# Side-chain swaps in a minibinder against an HPt domain-containing protein

The target was an HPt domain-containing protein from [Limnothrix rosea] IAM M-220.

Target sequence: MNLVDFEKLDKLCGGDDKFCQEVFTTFVKVIPTYFNCLQMSLLEENSEDVLVISCQLRASAKRCCVDEVVKQCLILEKQIEANDLKGARETLERIREVLRRIQDEYPPNVSFLLS

Starting binder sequence: MEREKKKKLIRRFERYASLFYANLGFRDEEELQAFLLIILEVLESLKKEFPEEDFKYYDEFKEAVKSNSEEDIERAAKILKKFYKKFKEKLEEL

Predicted starting complex, target first:
Amino acid sequence: MNLVDFEKLDKLCGGDDKFCQEVFTTFVKVIPTYFNCLQMSLLEENSEDVLVISCQLRASAKRCCVDEVVKQCLILEKQIEANDLKGARETLERIREVLRRIQDEYPPNVSFLLS
Amino acid sequence: MEREKKKKLIRRFERYASLFYANLGFRDEEELQAFLLIILEVLESLKKEFPEEDFKYYDEFKEAVKSNSEEDIERAAKILKKFYKKFKEKLEEL
């Protein structure tokens, strides 16, 4: 299964393969920081921080055309706004799994741009 | 309780600083500015919670954050590194 829409990413980058690689590599590199910050904020029940950090992760995922992360972040944000902490924890686990699959498939030190 | 409140505030500062530095590679000035504004707010809270600490460069940081230019983001990042080191050490003392 292809978690990243590389055709769309290439189009957004104007066909500049080096730039595309840098943007996507940056996204993969920030994944551990984003997840750890989300997890810790939710454990502290700091709903404001969960919303801020999820919104930013969603923007980064949208930039990199990782639509499943965008979708899950939107679900998480709605759950937090509704004070659905059980749902938020479940959604955070789904986010973890999607991010793990991205890291496994696209390690930051491996080029994916062979065109 | 007071000690734990101080620790949580430092950890919150460290999280947003870590996110700012992690996102430098995107070079999205609006995104970086948004993180710096949150960091400034948290740093102001740290200033209140640690009145005995030296906040040298706080006013310079605040001015750099409120500017909206790439040069000032880089200047803010350099100053932020000093506060990040300071409060990492402070957390170990608590």

All structures and binding effects described here were computed, and only experiments could confirm them.

## 1. R12Q

R12Q, in the binder's first helix, was predicted to be tolerated. Arginine had formed a salt bridge with target D49, and glutamine hydrogen-bonded to and rested against the same residue. A neutral donor apparently served about as well as a positive charge. With no gain, the parent sequence kept R12.

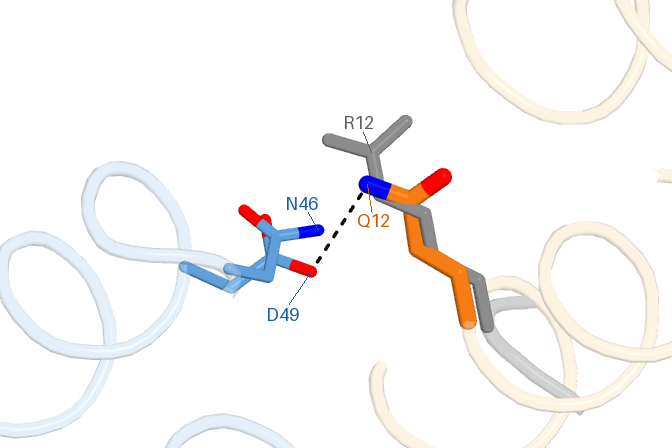
R12Q near target N46 and D49, with the old side chain gray, the new one orange and target residues blue. Throughout, dashed lines are the polar contacts of just the one model drawn; the text counts only contacts that most of the models share.

## 2. R15A

The modelled interaction got weaker with R15A, also in helix 1. Alanine still touched target C37 but could not reproduce arginine's salt bridges to target E44 and D49. Binder R11 gained contact with target M40, while binder D28 lost its bridge to target R63. The acidic patch probably needed a long, positive side chain, and R15 was retained.

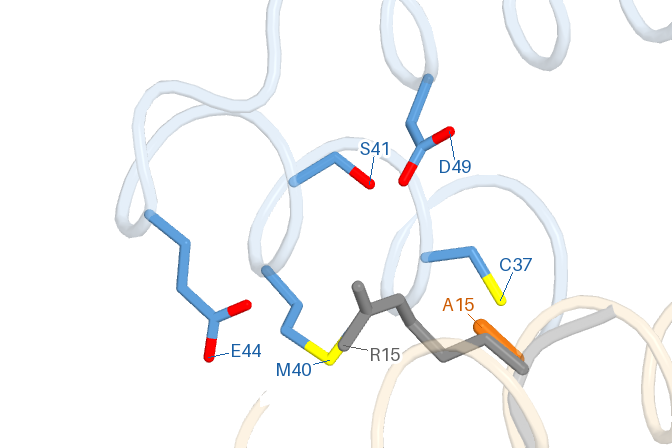
R15A beside target C37, M40, S41, E44 and D49.

## 3. L19D, N23T, E31K

Together, L19D, N23T and E31K were predicted to be severely damaging, and no reliable binding arrangement emerged. In the parent sequence, L19 lay against target T33, Y34, C37 and I53, N23 hydrogen-bonded to target Y34, and E31 in helix 2 engaged target Q56 and R63. Burying an aspartate or placing lysine beside arginine could each be costly, but the effects were not separated. None of the swaps was kept.

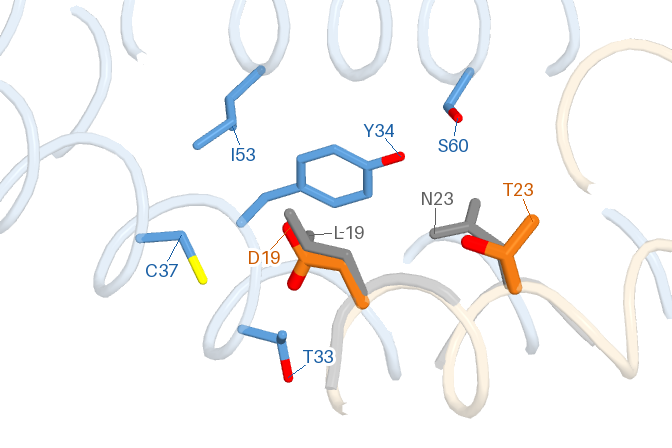
L19D and N23T laid onto the earlier pose, with target T33, Y34, C37, I53 and S60.

## 4. L19Y, F26N, F35L

Combining L19Y, F26N and F35L made the modelled interaction much weaker, leaving the binder's placement uncertain. F26, late in helix 1, had covered target V23, T26, F27, V30, S60 and R63, and F35 in helix 2 had leaned on target Q56. Asparagine offered little nonpolar surface, and tyrosine may have crowded the leucine site, though no single swap could be blamed. The design was dropped.

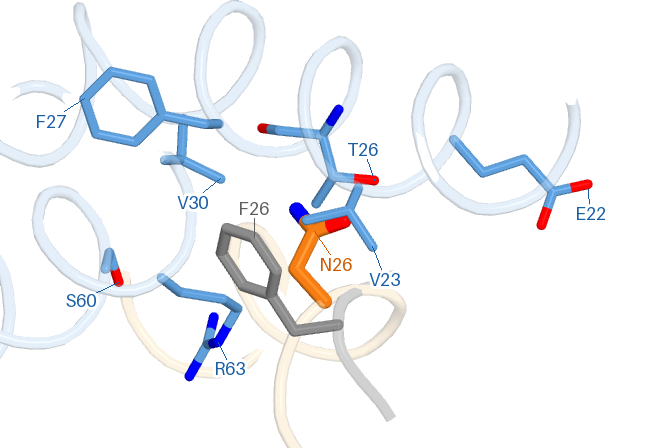
F26N laid onto the earlier pose, with target E22, V23, T26, F27, V30, S60 and R63.

## 5. V42I

V42I, in helix 2, was predicted to be advantageous. Neither valine nor isoleucine made steady contact with the target, so the contacts did not explain the gain. The extra methylene group may have improved packing within the binder. This design became the parent sequence.

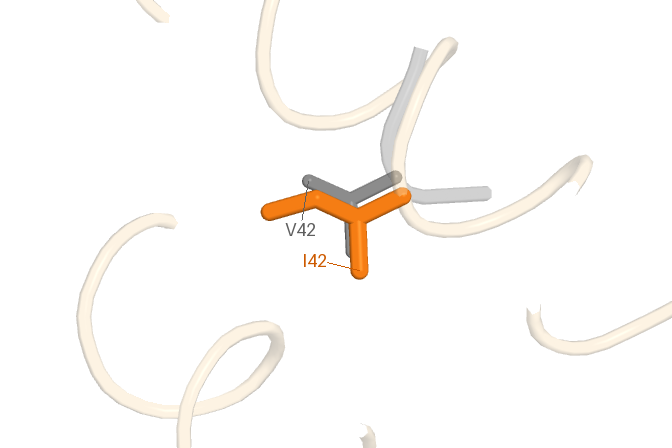
V42I, with no target residue close enough to be drawn.

## 6. F26M

With F26M, the modelled interaction weakened. Phenylalanine had spanned target T26, F27, V30, S60 and R63, whereas methionine held on to T26 alone. Hydrophobicity by itself seemed insufficient, since a flexible chain failed to cover the surface that the broad, rigid ring had occupied. F26 stayed.

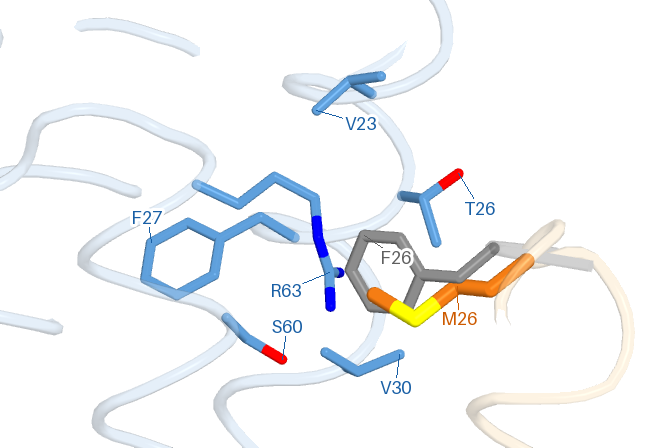
F26M among target V23, T26, F27, V30, S60 and R63.

## 7. Y16L, F26I, E41K

The set Y16L, F26I and E41K was predicted to be highly damaging. Y16 in helix 1 had hydrogen-bonded to target D49 and lain against target V52 and I53, but leucine only grazed D49 and I53. I26 retained just target T26. K41 in helix 2 gained a salt bridge to target E48, where glutamate had made no steady contact. Removing the aromatic side chains plausibly outweighed that gain, and the set was discarded.

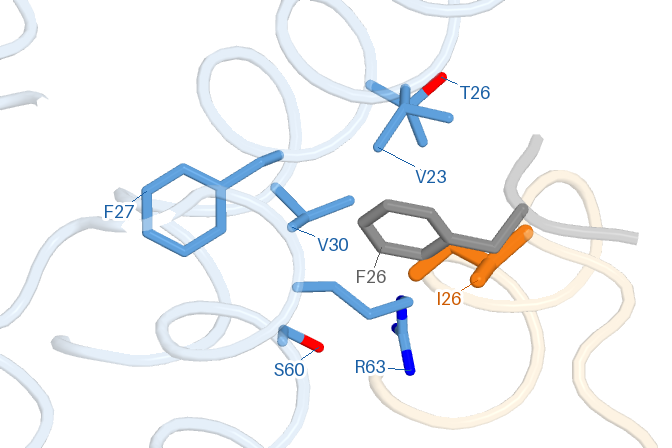
F26I with target V23, T26, F27, V30, S60 and R63.

## 8. I38H

On its own, I38H in helix 2 made the modelled interaction much weaker. Isoleucine had only brushed target V52, and histidine pressed more closely against it, so lost contact at this position was not the explanation. A polar ring may have fitted poorly where a branched aliphatic side chain had sat. The parent sequence kept I38.

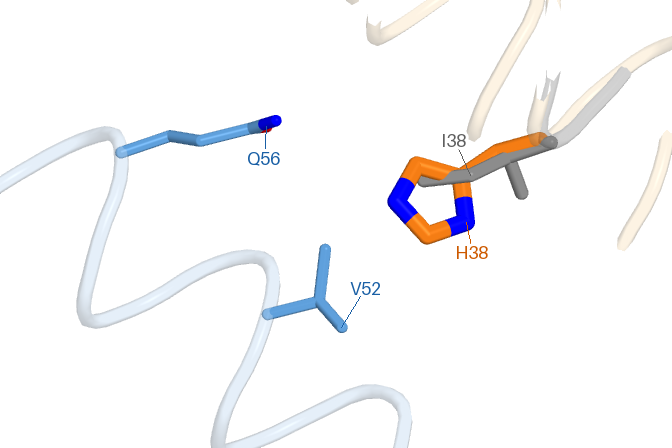
I38H next to target V52 and Q56.

## 9. R15E, N23L, F35I

Heavy damage to binding was predicted for R15E, N23L and F35I, and the complex could not be modelled with confidence. In the parent sequence, R15 bridged target E44 and D49, hydrogen-bonded to target S41 and lay along target C37 and M40. Glutamate would probably be repelled there, consistent with the cost of R15A. Leucine also could not supply N23's hydrogen bond to target Y34, and isoleucine removed the ring beside target Q56. The design was set aside.

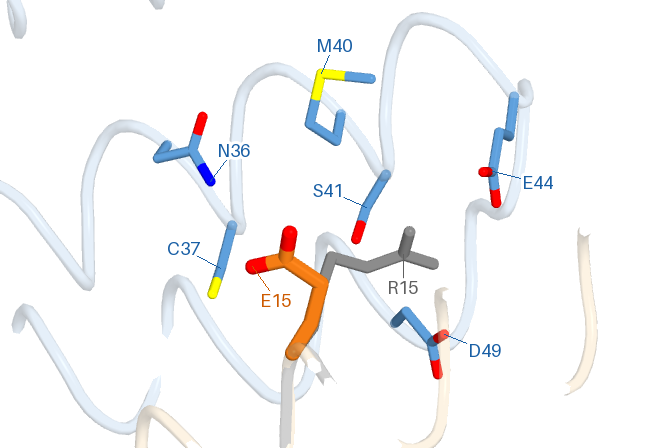
R15E laid onto the earlier pose, with target N36, C37, M40, S41, E44 and D49.

## 10. K5E, E41K, E44K

The modelled interaction got stronger with K5E in helix 1 and E41K and E44K in helix 2. None of these binder positions touched the target steadily before or after, and the K41 bridge to target E48 from design 7 did not recur as a steady contact. The added net positive charge may have suited the target's acidic residues, or the swaps may have steadied the binder's helices, but no individual swap could be credited. All were carried forward with V42I as the new parent sequence.

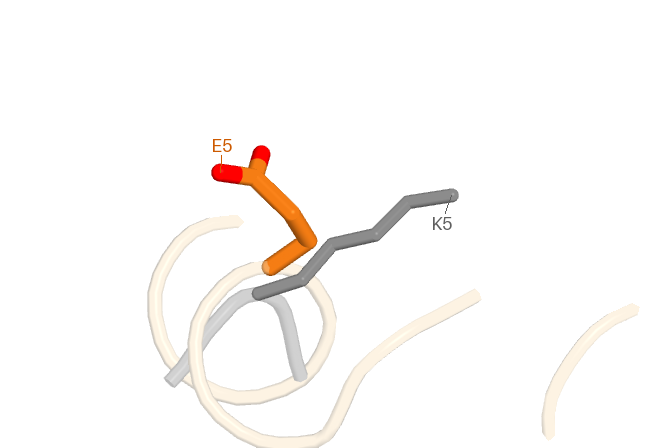
K5E, with no target residue near enough to be shown.

## 11. K8R, F26L, A34E

K8R, F26L and A34E were jointly predicted to be damaging. Position 8 in helix 1 remained at the fringe of target E44, and binder E34 in helix 2 gained a hydrogen bond to target Q56. Leucine at 26, however, kept only target T26, as methionine had. Binder R12 settled against target D49, but binder N23 lost its packing against target Y34, and the bridges from binder loop residues R27 and D28 to target E22 and R63 disappeared. Losing the ring was a plausible cause, and the swaps were not adopted.

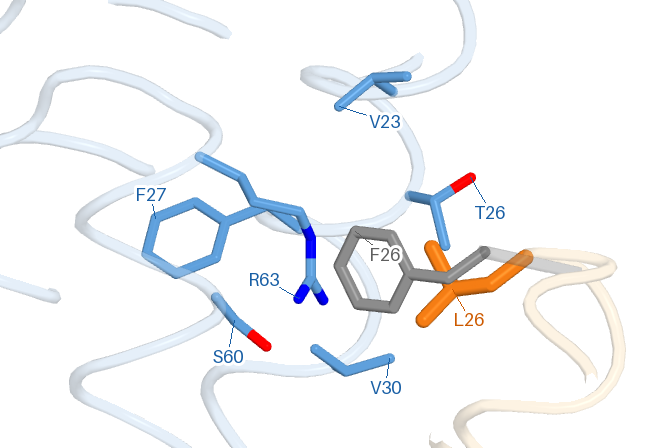
F26L facing target V23, T26, F27, V30, S60 and R63.

## 12. F26L, R27S, I38H

A far weaker modelled interaction followed from F26L, R27S and I38H. L26 again reached only target T26, while H38 sat against target V52. Serine gave up the R27 bridge to target E22 and merely skimmed target R63, which also lost its bridge to binder D28. Because I38H had been very costly alone, the share due to the other swaps was unclear. The parent sequence was unchanged.

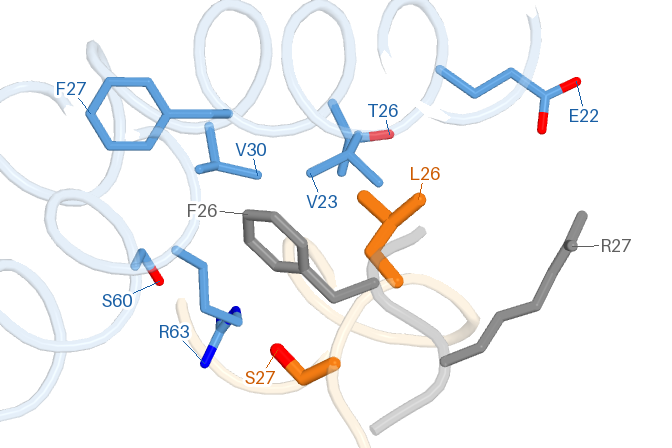
F26L and R27S with target E22, V23, T26, F27, V30, S60 and R63.

## 13. K8R, N23I, I38H

The combination of K8R, N23I and I38H was predicted to be very damaging. R8 stayed marginal to target E44, H38 again met target V52, and I23 touched target Y34 without asparagine's hydrogen bond. Along helix 1, binder R15, A22 and F26 lost contact with target S41, T33 and V30, respectively, suggesting a poorer overall fit. I38H might have accounted for the result by itself, and the design was abandoned.

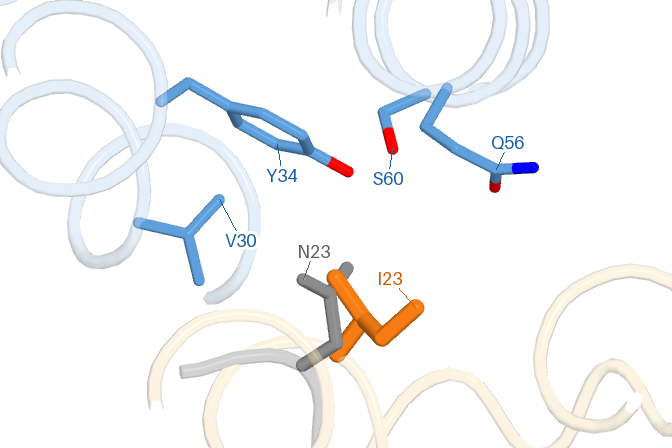
N23I near target V30, Y34, Q56 and S60.

## 14. K86S

K86S, in helix 4, left the modelled interaction essentially unchanged. Neither lysine nor serine engaged the target steadily. The bridge from binder R27 to target E22 dropped out in this model, with no evident cost. The swap offered no advantage and was not kept.

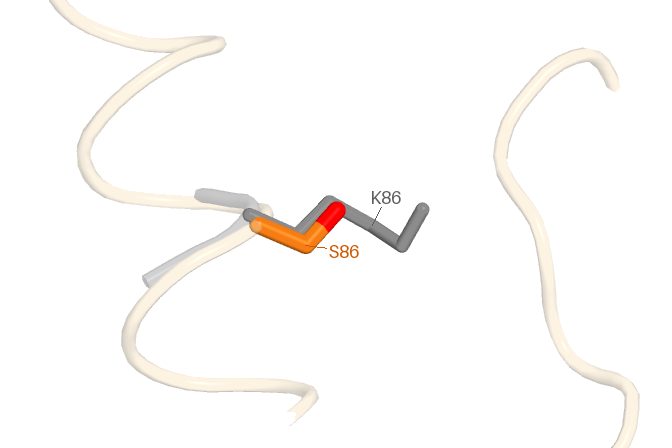
K86S, with no target residue within drawing range.

## 15. R15Y, E31A, I38V

R15Y, E31A and I38V sharply weakened the modelled interaction. Tyrosine preserved contact with target C37 and M40 but lost the polar links to target S41, E44 and D49. Alanine gave up the bonds from E31 to target Q56 and R63, and valine, like isoleucine, scarcely reached target V52. Binder R11 picked up target E44 and binder F35 met target Y34, but binder F26 slipped off target V30, S60 and R63. Losing charge pairs at both ends of the interface probably contributed, and the swaps were rejected.

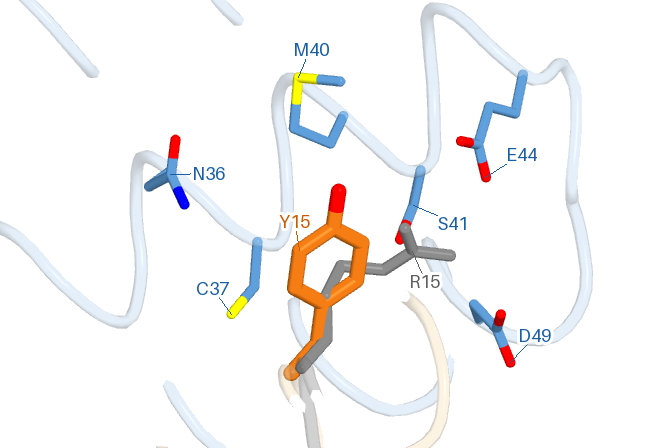
R15Y alongside target N36, C37, M40, S41, E44 and D49.

## 16. R12H, R27L, I38V

Severe damage was predicted for R12H, R27L and I38V, which yielded no dependable model of the complex. The swaps removed the arginines that had paired with target D49 and E22, and shortened the side chain near target V52. The tolerance of R12Q suggested that charge loss at position 12 was not the main cause, although histidine was never tested alone. None was carried forward.

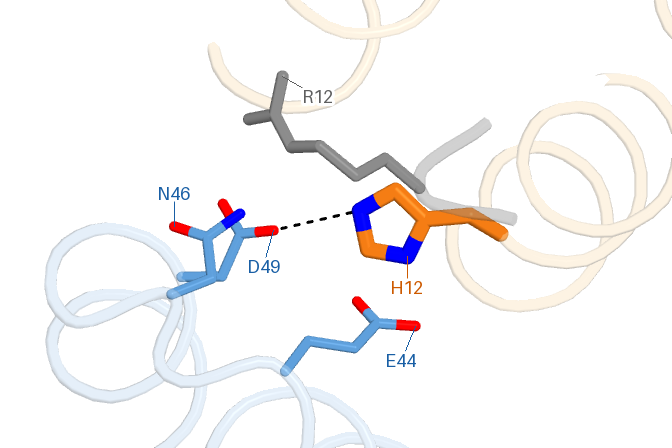
R12H laid onto the earlier pose, with target E44, N46 and D49.

## 17. R27S

R27S alone made the modelled interaction far weaker. Serine lost the bridge to target E22 and only brushed target R63. Binder F26 also lost target V30 and binder D28 lost its bridge to R63, although binder R12 gained packing against target D49. Since the E22 bridge had vanished harmlessly in design 14, arginine may also have helped to position the loop and its neighbours. R27 was retained.

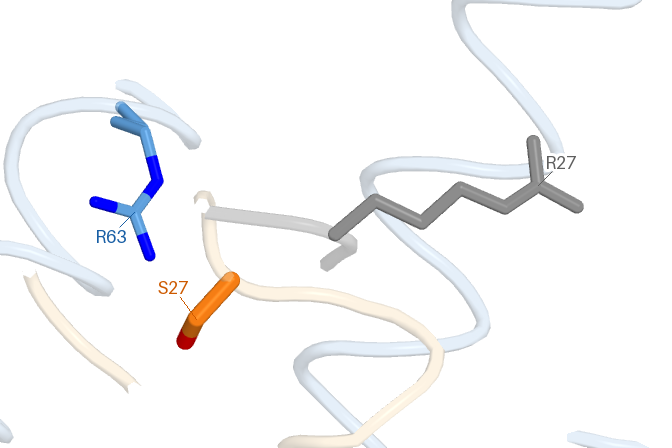
R27S near target R63, with the old binder laid onto the new pose.

## What the predictions favor

Design 10 was the best overall, carrying K5E, E41K, V42I and E44K. Its interface was modelled with confidence and was predicted to be stronger than the starting one, although none of these swaps made steady contact with the target.

Final binder sequence: MEREEKKKLIRRFERYASLFYANLGFRDEEELQAFLLIILKILKSLKKEFPEEDFKYYDEFKEAVKSNSEEDIERAAKILKKFYKKFKEKLEEL

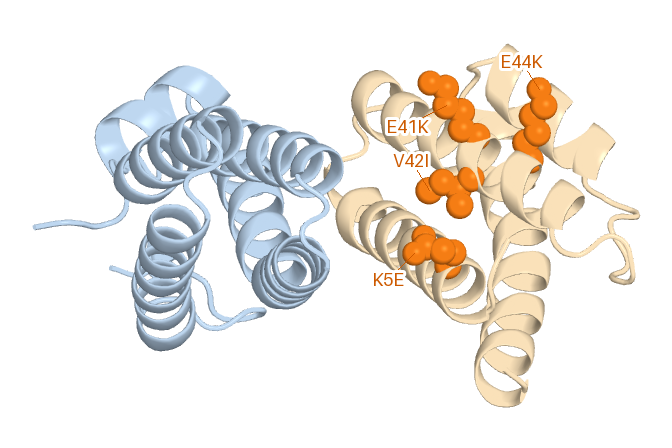
The final complex, with the target pale blue, the binder pale orange and side chains that differ from the start as orange spheres.

The predictions favored a hydrophobic centre flanked by complementary charges. Single swaps supported a long cation at binder position 15 for target E44 and D49, a broad aromatic ring at 26 for the surface around target F27 and V30, arginine at loop position 27, and isoleucine over histidine at 38. Position 12 accepted either arginine or glutamine beside target D49.

The best model also placed binder Y16 against target D49, V52 and I53, binder L19 and A22 on the patch around target T33, and binder N23 in a hydrogen bond with target Y34. Acidic binder D28 and E31 paired with target R63, and binder F35 rested on target Q56. These positions were changed only in combination or not at all, so their requirements were less certain.

The predictions argued against removing the charge at 15, replacing the ring at 26 with a nonaromatic chain, shortening R27 to serine, or introducing histidine at 38. They favored preserving the contact face and adjusting the helix positions around it.